Researcher: The target is an Smr domain-containing protein from Metamycoplasma salivarium, possibly just one domain: MRWFNNKLDLHGANINKATSMVLNKFYDFDSYDYEDELVIVCGRGTGALILLVEQLLNENSYKYDYELNNYTFYIWKK

The starting antibody Fv is: VH: EVKLVESEGGLVQPGSSMKFSCTASGFTFDDYWMAWVRQVPGKGLEWVANISRKGKKTDYLDSLKSRFIISRDNAKNILYLQMSSLKSEDTATYYCARVSRSGGFLYWGQGTTLTVSS VL: DIVMTQSQKFMSTSVGDRVSVTCKASQNIDNYLAWYQQKPGQSPKALIYSASSRASGVPDRFTGSGSGTDFTLTINNVQSEDLAYFCQQSYDLPATFGGGTKLEIK

Predicted structure:
């Protein structure tokens, strides 16, 4: 189900840029309805970026699933 | 092990009401959207309704939304489908399903049969 | 509504064959496509999600391919229990299914 305008695409971002983009998106996401979801697309061949996003998700206590074939994090709040 | 078990089906007359339940186990129930999908024997599958993780958002097949209500009890891990003003065309096997993050139905119950006949 | 078309309702095949089941969407659905197997008297079983990802416990003789509007489920080494296959899009509501393809095993 592709329902949201809460999508962040990190294709082509370096680690510093991605960190800024993710943290800004978390700031916005905290104000959304608790049932809303966030999607972060990392892009192919970005192992360091996947680890970065996972670390930031854990540090901010978000729940998530990662789909390898789509290079995509699906994120929700407790 | 993810497990979804629908309540017993039945035979009812047109105009009747019926409520199905689906008991979920083996996963964190309120982390997932849930759905009902139905199938007329020998025919295709038809999506009926979705419900969000905490129950705030619901979606229905347009033709059914005046008569069908999806709900959930997250304390008991139960999904419900309340059906009213039943018609013969509602005769089908009804499946409880867990909705994946990409919108597919990766886990299904065994199904429960509703027959609407005079 | 997005119409999912499986143009072959029946396909004749033999144990051990390689078979391709096709599914066409009436509009672009990116990779939001799942494949299901259904045996008589059983509920559907998920095989493929996101067009090409195998669901847990699904053998690698099942492979999904395609994106956009044209999708294929390839079944290698057809078994005697391989029966009916349905595609389903999750791009937009209502979720819709193909009409199904039954394998007839000789």
């Amino acid at each position: 189900m592709r329902w949201f305008n809460n999508k962040l695409d990190l294709h082509g971002a370096n680690i510093n840029k991605a960190t800024s983009m993710v943290l800004n998106k978390f700031y916005d996401f905290d104000s959304y309805d608790y049932e809303d979801e966030l999607v972060i697309v990392c892009g192919r061949g970005t192992g360091a970026l996947i680890l970065l996003v996972e670390q930031l998700l854990n540090e901010n206590s978000y729940k998530y699933d990662y789909e390898l074939n789509n290079y995509t994090f699906y994120i929700w709040k407790k | 092990e993810v497990k979804l078990v629908e309540s017993e089906g039945g035979l009812v007359q047109p105009g009747s009401s019926m409520k199905f339940s689906c008991t979920a186990s083996g996963f964190t129930f309120d982390d997932y959207w849930m759905a009902w999908v139905r199938q007329v024997p020998g025919k295709g599958l038809e999506w009926v309704a979705n419900i969000s993780r905490k129950g705030k958002k619901t979606d229905y097949l347009d033709s059914l939304k005046s008569r069908f209500i999806i709900s959930r009890d997250n304390a008991k891990n139960i999904l419900y489908l309340q059906m009213s003003s039943l018609k013969s065309e509602d005769t089908a096997t009804y499946y409880c399903a867990r909705v994946s993050r990409s919108g597919g139905f990766l886990y299904w119950g065994q199904g429960t049969t509703l027959t609407v006949s005079s | 509504d997005i119409v999912m078309t499986q143009s072959q309702k029946f396909m004749s095949t033999s144990v051990g064959d390689r078979v391709s089941v096709t599914c066409k969407a009436s509009q672009n659905i990116d990779n939001y496509l799942a494949w299901y197997q259904q045996k008589p008297g059983q509920s559907p079983k998920a095989l493929i999600y996101s067009a090409s990802s195998r669901a847990s416990g699904v053998p690698d003789r099942f492979t999904g391919s395609g994106s956009g509007t044209d999708f294929t489920l390839t079944i290698n080494n057809v078994q005697s229990e391989d029966l009916a296959y349905f595609c389903q899009q999750s791009y937009d509501l209502p979720a819709t299914f193909g009409g199904g393809t039954k394998l007839e095993i000789k």

Where is the site?

Modeller: It spans an acidic loop from Asp33 to Glu37, strands bearing Lys63, Glu67, Tyr74 and Trp76, and the N-terminus. All structures and binding effects here are predicted, not measured. Numbering is sequential along each chain, and residues without a heavy-chain or light-chain label are the target's.

Researcher: Does heavy-chain R53Y leave binding intact?

Modeller: No, predicted binding is severely impaired. This CDR-H2 arginine forms a salt bridge with Glu37, hydrogen-bonds to the Tyr34 and Glu35 backbones and rests against Trp76. Tyrosine yields no reliable pose, plausibly because it lacks the charge.

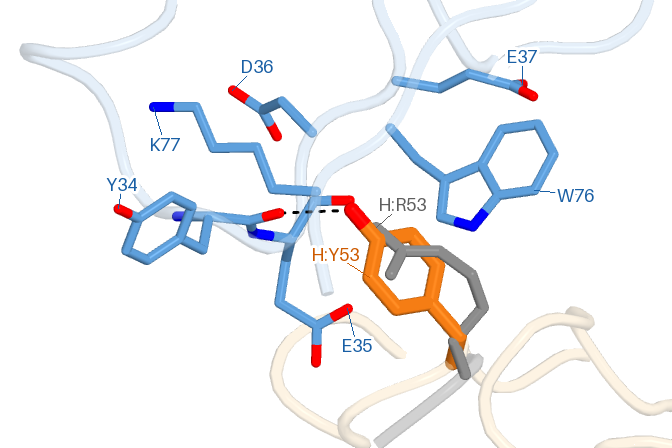
Heavy-chain R53Y near Glu37 and Trp76, with the old side chain gray, the new orange and target residues blue. Dashes in these pictures mark polar contacts in a single prediction; the discussion ignores those that don't recur across predictions.

Researcher: Would heavy-chain D31N with light-chain S90T be a stronger or weaker candidate?

Modeller: Much weaker, the predictions suggest, with no dependable placement. The CDR-H1 aspartate pairs with Lys63 and hydrogen-bonds to Trp76, while the CDR-L3 serine grazes Met1 and Arg2. Losing the salt bridge may matter, but neither substitution is isolated.

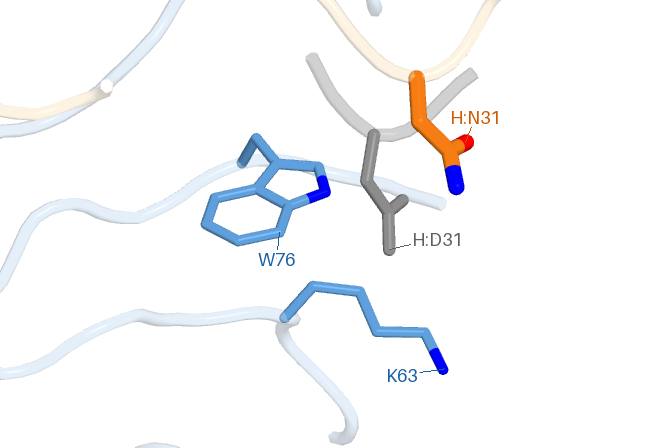
Heavy-chain D31N beside Lys63 and Trp76.

Researcher: Before I order heavy-chain K54L with light-chain Y32N and S53R, do they hurt binding?

Modeller: Yes, modelled binding suffers badly, leaving the new contacts uncertain. The lysine lies against Tyr34 and Glu35, the serine hydrogen-bonds to Asn69, and the tyrosine has no stable contact. Leucine may suit the acidic loop poorly, or arginine may crowd Asn69.

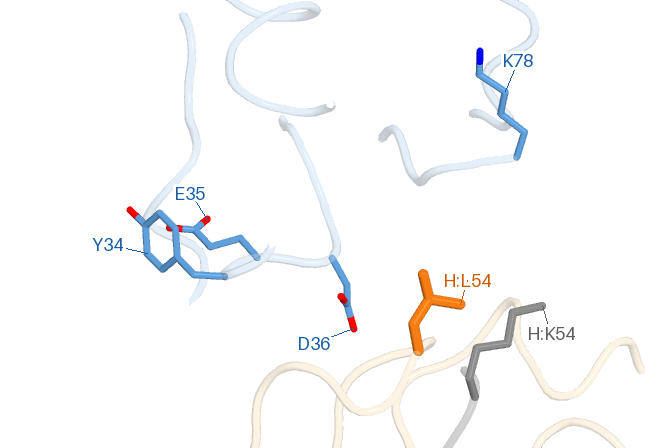
Heavy-chain K54L beside Tyr34 and Glu35.

Researcher: Do heavy-chain G55Q and R101E with light-chain S50R make a better or worse binder?

Modeller: A far worse one is predicted, without a settled pose. The glycine backbone hydrogen-bonds to Glu35, and the serine to Glu67 and Asn70. The CDR-H3 arginine pairs with Asp65 and touches Tyr74 and Trp76, so glutamate could introduce repulsion.

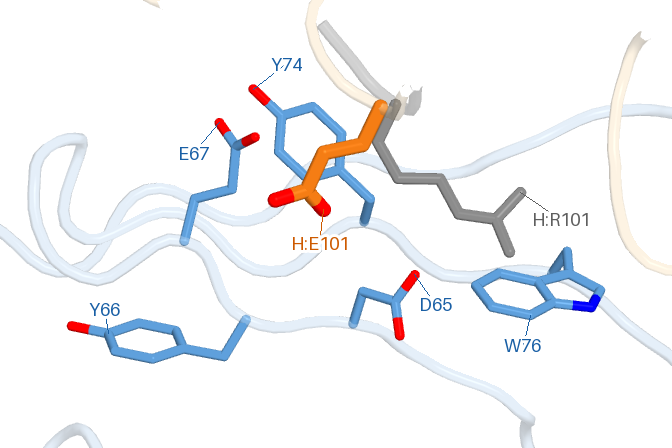
Heavy-chain R101E laid onto the earlier pose, near Asp65, Tyr74 and Trp76.

Researcher: If we make light-chain L93N, do we lose affinity?

Modeller: No, predicted affinity rises, and this design becomes the current lead. The CDR-L3 leucine only brushes Met1 and Trp3, and asparagine makes no lasting contact, so the contacts don't explain the gain.

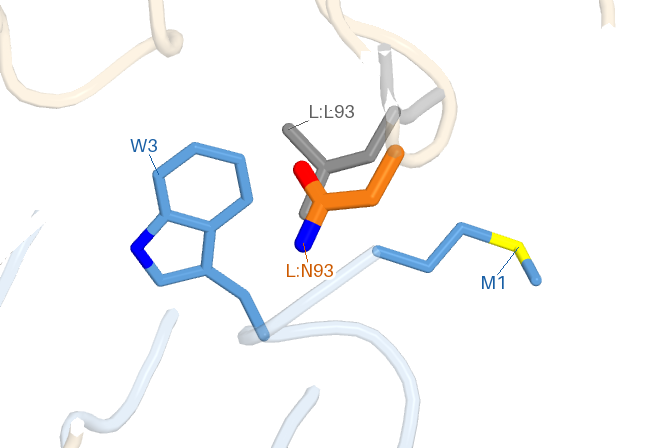
Light-chain L93N with Met1 and Trp3.

Researcher: Does heavy-chain R53Y leave binding intact in this background?

Modeller: No, computed binding again drops sharply. Arginine still engages Glu35, Glu37 and Trp76 in the current lead, whereas the variant cannot be placed reliably. An aromatic ring seems a poor replacement.

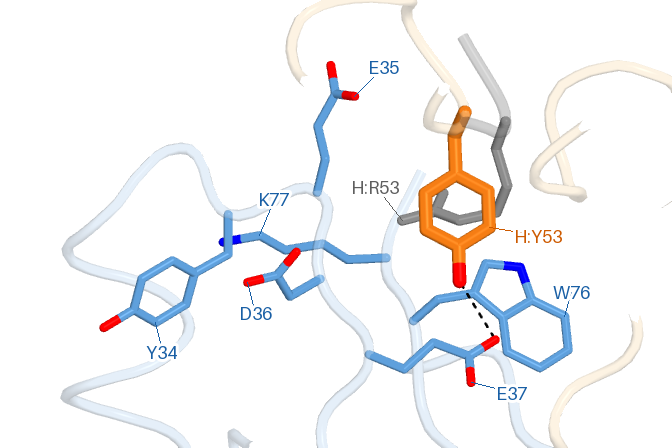
Heavy-chain R53Y among Glu35, Glu37 and Trp76.

Researcher: Would heavy-chain G103D with light-chain Y49F and S53L be stronger or weaker?

Modeller: Much weaker in prediction, with unresolved geometry. The glycine skims Arg2 and Trp3, the framework tyrosine meets Glu67, and the serine hydrogen-bonds to Asn69. Leucine's side chain cannot make that bond, and aspartate adds charge that an acidic site may resist.

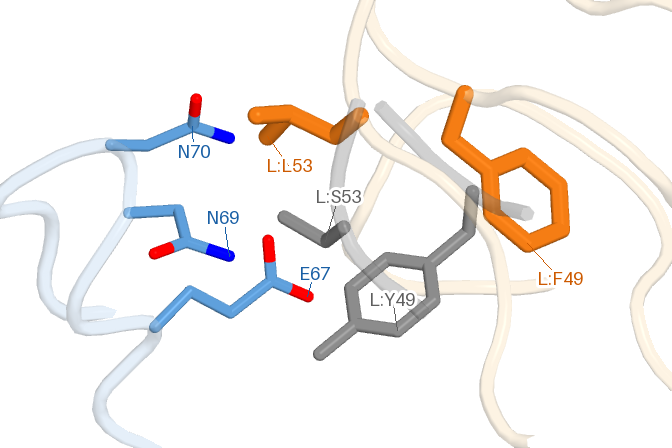
Light-chain S53L and Y49F near Glu67, Asn69 and Asn70.

Researcher: Before ordering heavy-chain Y32R and S52N, should I expect them to hurt?

Modeller: Yes, expect a large loss; no convincing pose emerges. The tyrosine scarcely reaches Asp65, while the serine hydrogen-bonds to Glu35. The larger asparagine might disturb that fit, though arginine could also contribute.

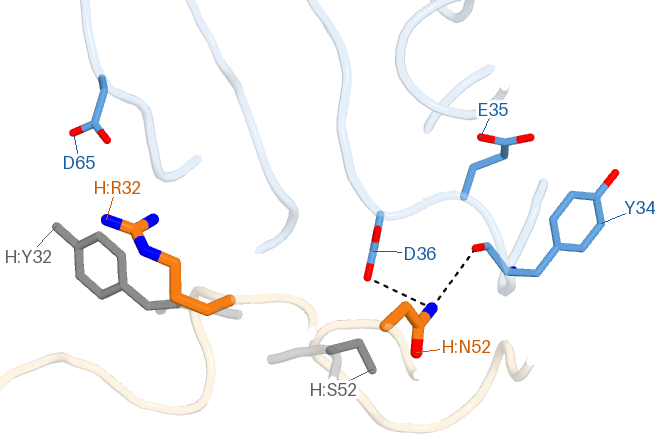
Heavy-chain S52N and Y32R with Glu35 and Asp65.

Researcher: Is the binder better or worse with heavy-chain K54D and S102Q?

Modeller: Far worse as modelled, and its placement is unclear. The lysine contacts Tyr34 and Glu35, and the serine lightly touches Trp3 and Tyr74. The acidic loop may repel aspartate, although glutamine's share is unknown.

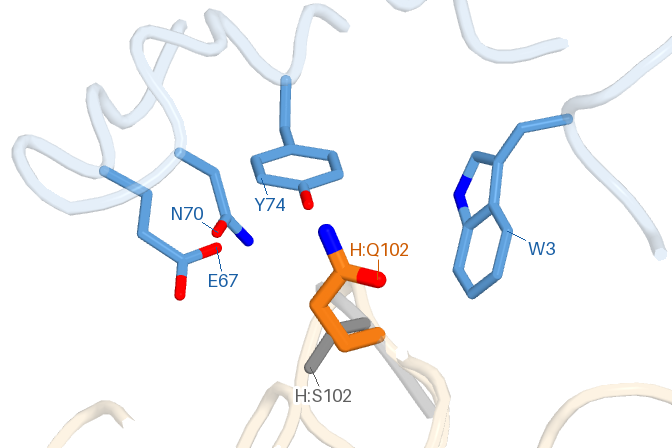
Heavy-chain S102Q laid onto the earlier pose, near Trp3, Glu67 and Tyr74.

Researcher: Does heavy-chain R53V cost affinity?

Modeller: Yes, predicted affinity falls steeply, with no trustworthy pose. Like tyrosine, valine cannot form the Glu37 salt bridge, suggesting that this position needs arginine's charge and reach.

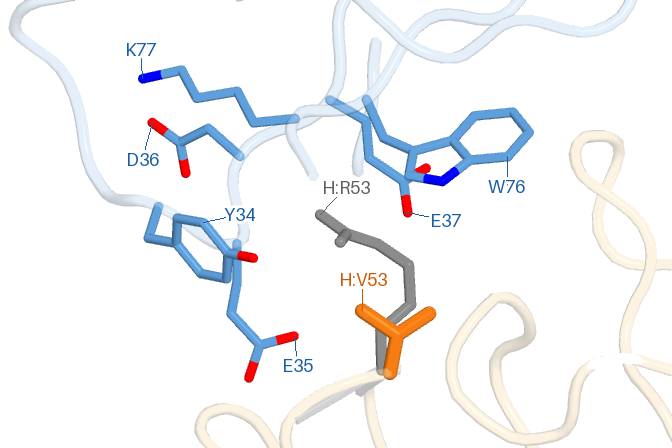
Heavy-chain R53V laid onto the earlier pose, near Glu37 and Trp76.

Researcher: Do heavy-chain S102P and light-chain A95F preserve binding?

Modeller: Yes, and they improve predicted binding, so both join the current lead. Proline nestles against Glu67 and Tyr74, where serine made only glancing contact, and phenylalanine reaches Met1, which alanine did not hold. Added packing or a stiffer CDR-H3 may help, but neither substitution earns sole credit.

Nearby, heavy-chain Arg101 switches its salt bridge from Asp65 to Glu37 and meets Phe4. Heavy-chain Arg53 trades the Glu35 backbone for that of Lys77, and heavy-chain Trp33 loses its Glu37 hydrogen bond.

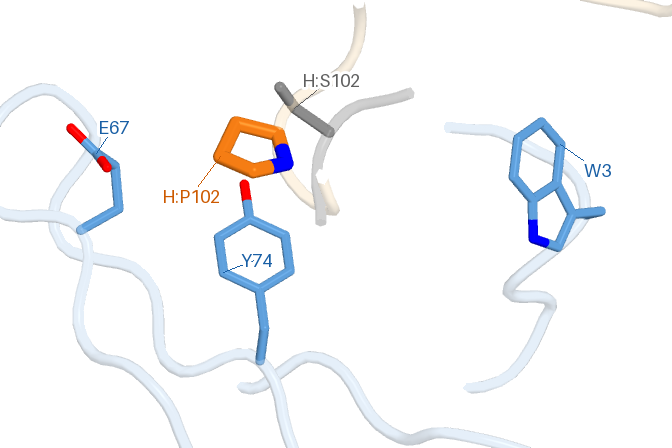
Heavy-chain S102P beside Trp3, Glu67 and Tyr74.

Researcher: Would heavy-chain D31L and S100L with light-chain F95V give a stronger or weaker design?

Modeller: Far weaker, computationally, with no clear docking. Replacing aspartate removes the group that bonds to Lys63 and Trp76, and valine may fall short of Met1, which phenylalanine contacts. The serine only grazes Met1, but its replacement could matter too.

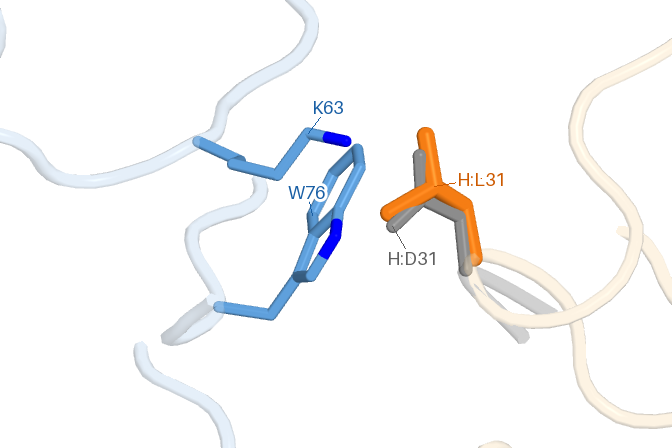
Heavy-chain D31L laid onto the earlier pose, beside Lys63 and Trp76.

Researcher: Before heavy-chain R101L with light-chain S52T goes on the order sheet, does it hurt?

Modeller: Yes, predicted binding suffers greatly, and the pose is uncertain. The arginine pairs with Glu37 and lies against Phe4, Tyr74 and Trp76. Since the serine has no steady partner, losing arginine is the likelier cause.

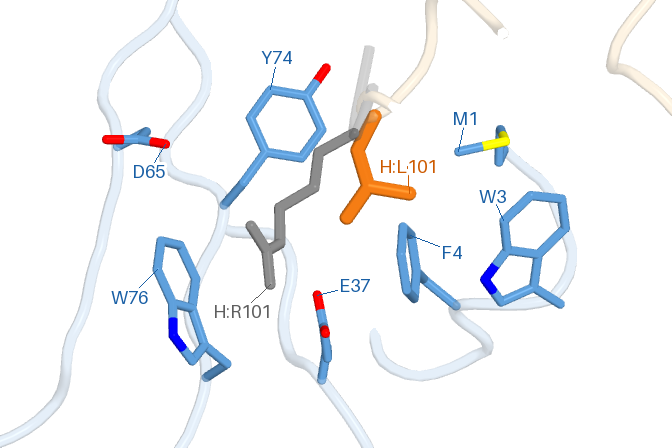
Heavy-chain R101L laid onto the earlier pose, near Phe4, Glu37, Tyr74 and Trp76.

Researcher: Do heavy-chain K56S and light-chain Y32F and N93V make it better or worse?

Modeller: Better, by prediction, and all three enter the current lead. Serine gives up lysine's Asp33 salt bridge but adds a hydrogen bond to Glu35, while heavy-chain Lys57 picks up Asp33. The CDR-L1 phenylalanine meets Phe4, whereas tyrosine met Met1; valine, like asparagine, has no persistent contact.

Heavy-chain Trp33 gains Arg2, light-chain Tyr91 bonds backbone to backbone with Met1, and heavy-chain Arg101 leaves Phe4. A closer grip on Glu35 and the N-terminus may explain the combined gain.

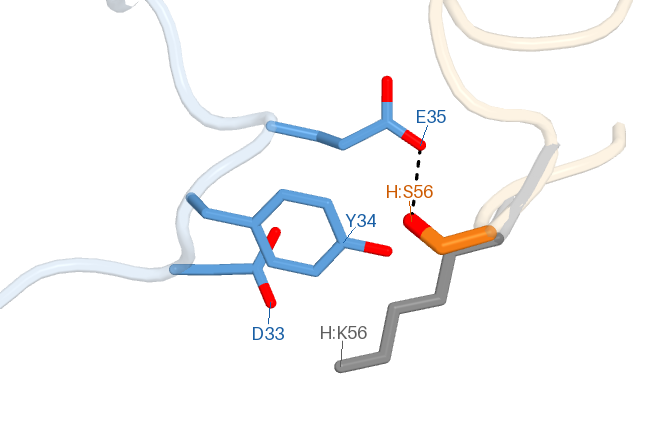
Heavy-chain K56S beside Asp33, Tyr34 and Glu35.

Researcher: If we make heavy-chain W33L, R53G and G103S, do we lose affinity?

Modeller: Yes, computed affinity plunges, and no credible pose remains. The tryptophan rests on Arg2 and the original glycine brushes Met1. Removing the arginine that engages Tyr34, Glu37, Trp76 and Lys77 could suffice, given its single substitutions.

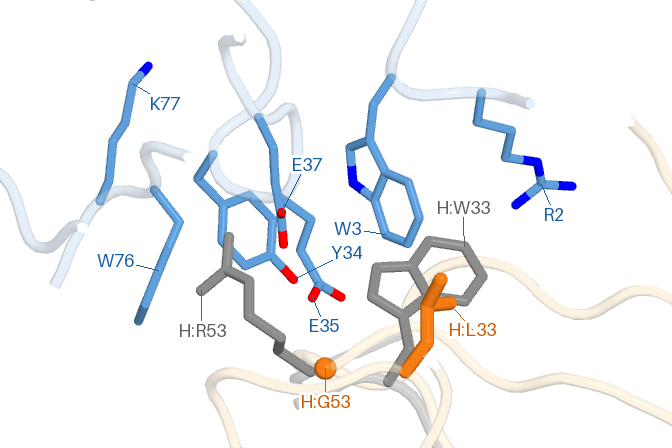
Heavy-chain R53G and W33L laid onto the earlier pose, near Arg2, Glu37 and Trp76.

Researcher: Do heavy-chain S52V and P102E with light-chain F32W leave binding intact?

Modeller: No, modelled binding is heavily impaired, with the new contacts undetermined. Valine lacks serine's hydroxyl for Glu35, glutamate could repel Glu67 where proline fits, and tryptophan might crowd phenylalanine's partner, Phe4. Their effects cannot be separated.

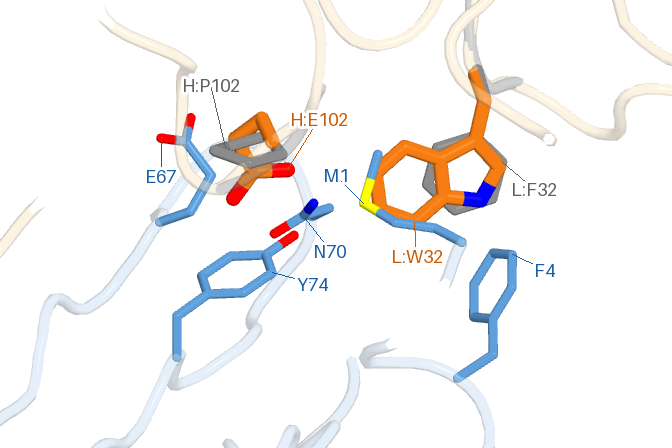
Heavy-chain P102E and light-chain F32W laid onto the earlier pose, near Phe4, Glu67 and Tyr74.

Researcher: Which design is best overall?

Modeller: The one carrying heavy-chain K56S and S102P with light-chain Y32F, L93V and A95F. It is predicted to bind far better than the start, with a confidently modelled interface: VH: EVKLVESEGGLVQPGSSMKFSCTASGFTFDDYWMAWVRQVPGKGLEWVANISRKGSKTDYLDSLKSRFIISRDNAKNILYLQMSSLKSEDTATYYCARVSRPGGFLYWGQGTTLTVSS VL: DIVMTQSQKFMSTSVGDRVSVTCKASQNIDNFLAWYQQKPGQSPKALIYSASSRASGVPDRFTGSGSGTDFTLTINNVQSEDLAYFCQQSYDVPFTFGGGTKLEIK

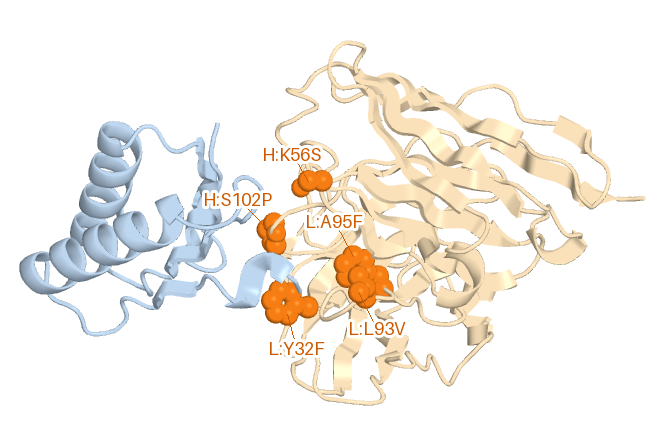
The final complex, with the target pale blue, the binder pale orange and side chains differing from the start as orange spheres.

Researcher: What does this target want from a binder?

Modeller: The predictions favor positive charge and hydrogen-bond donors facing the acidic loop. Heavy-chain Arg53, the best-supported requirement, and heavy-chain Arg101 both pair with Glu37 and lie against Trp76. Heavy-chain positions 52 to 56 cradle Glu35 through backbone groups and small serines, while heavy-chain Lys57 meets Asp33 and Asp36. Heavy-chain Asp31 complements Lys63.

They also favor compact proline at heavy-chain 102, aromatics near the N-terminus, including light-chain Phe32, and a hydroxyl at light-chain 53 for Asn69. Avoid replacing heavy-chain Arg53. More tentatively, since the evidence comes from combined substitutions, avoid neutralizing heavy-chain Asp31 or Arg101, enlarging heavy-chain Ser52, or adding acidic side chains opposite the target's own.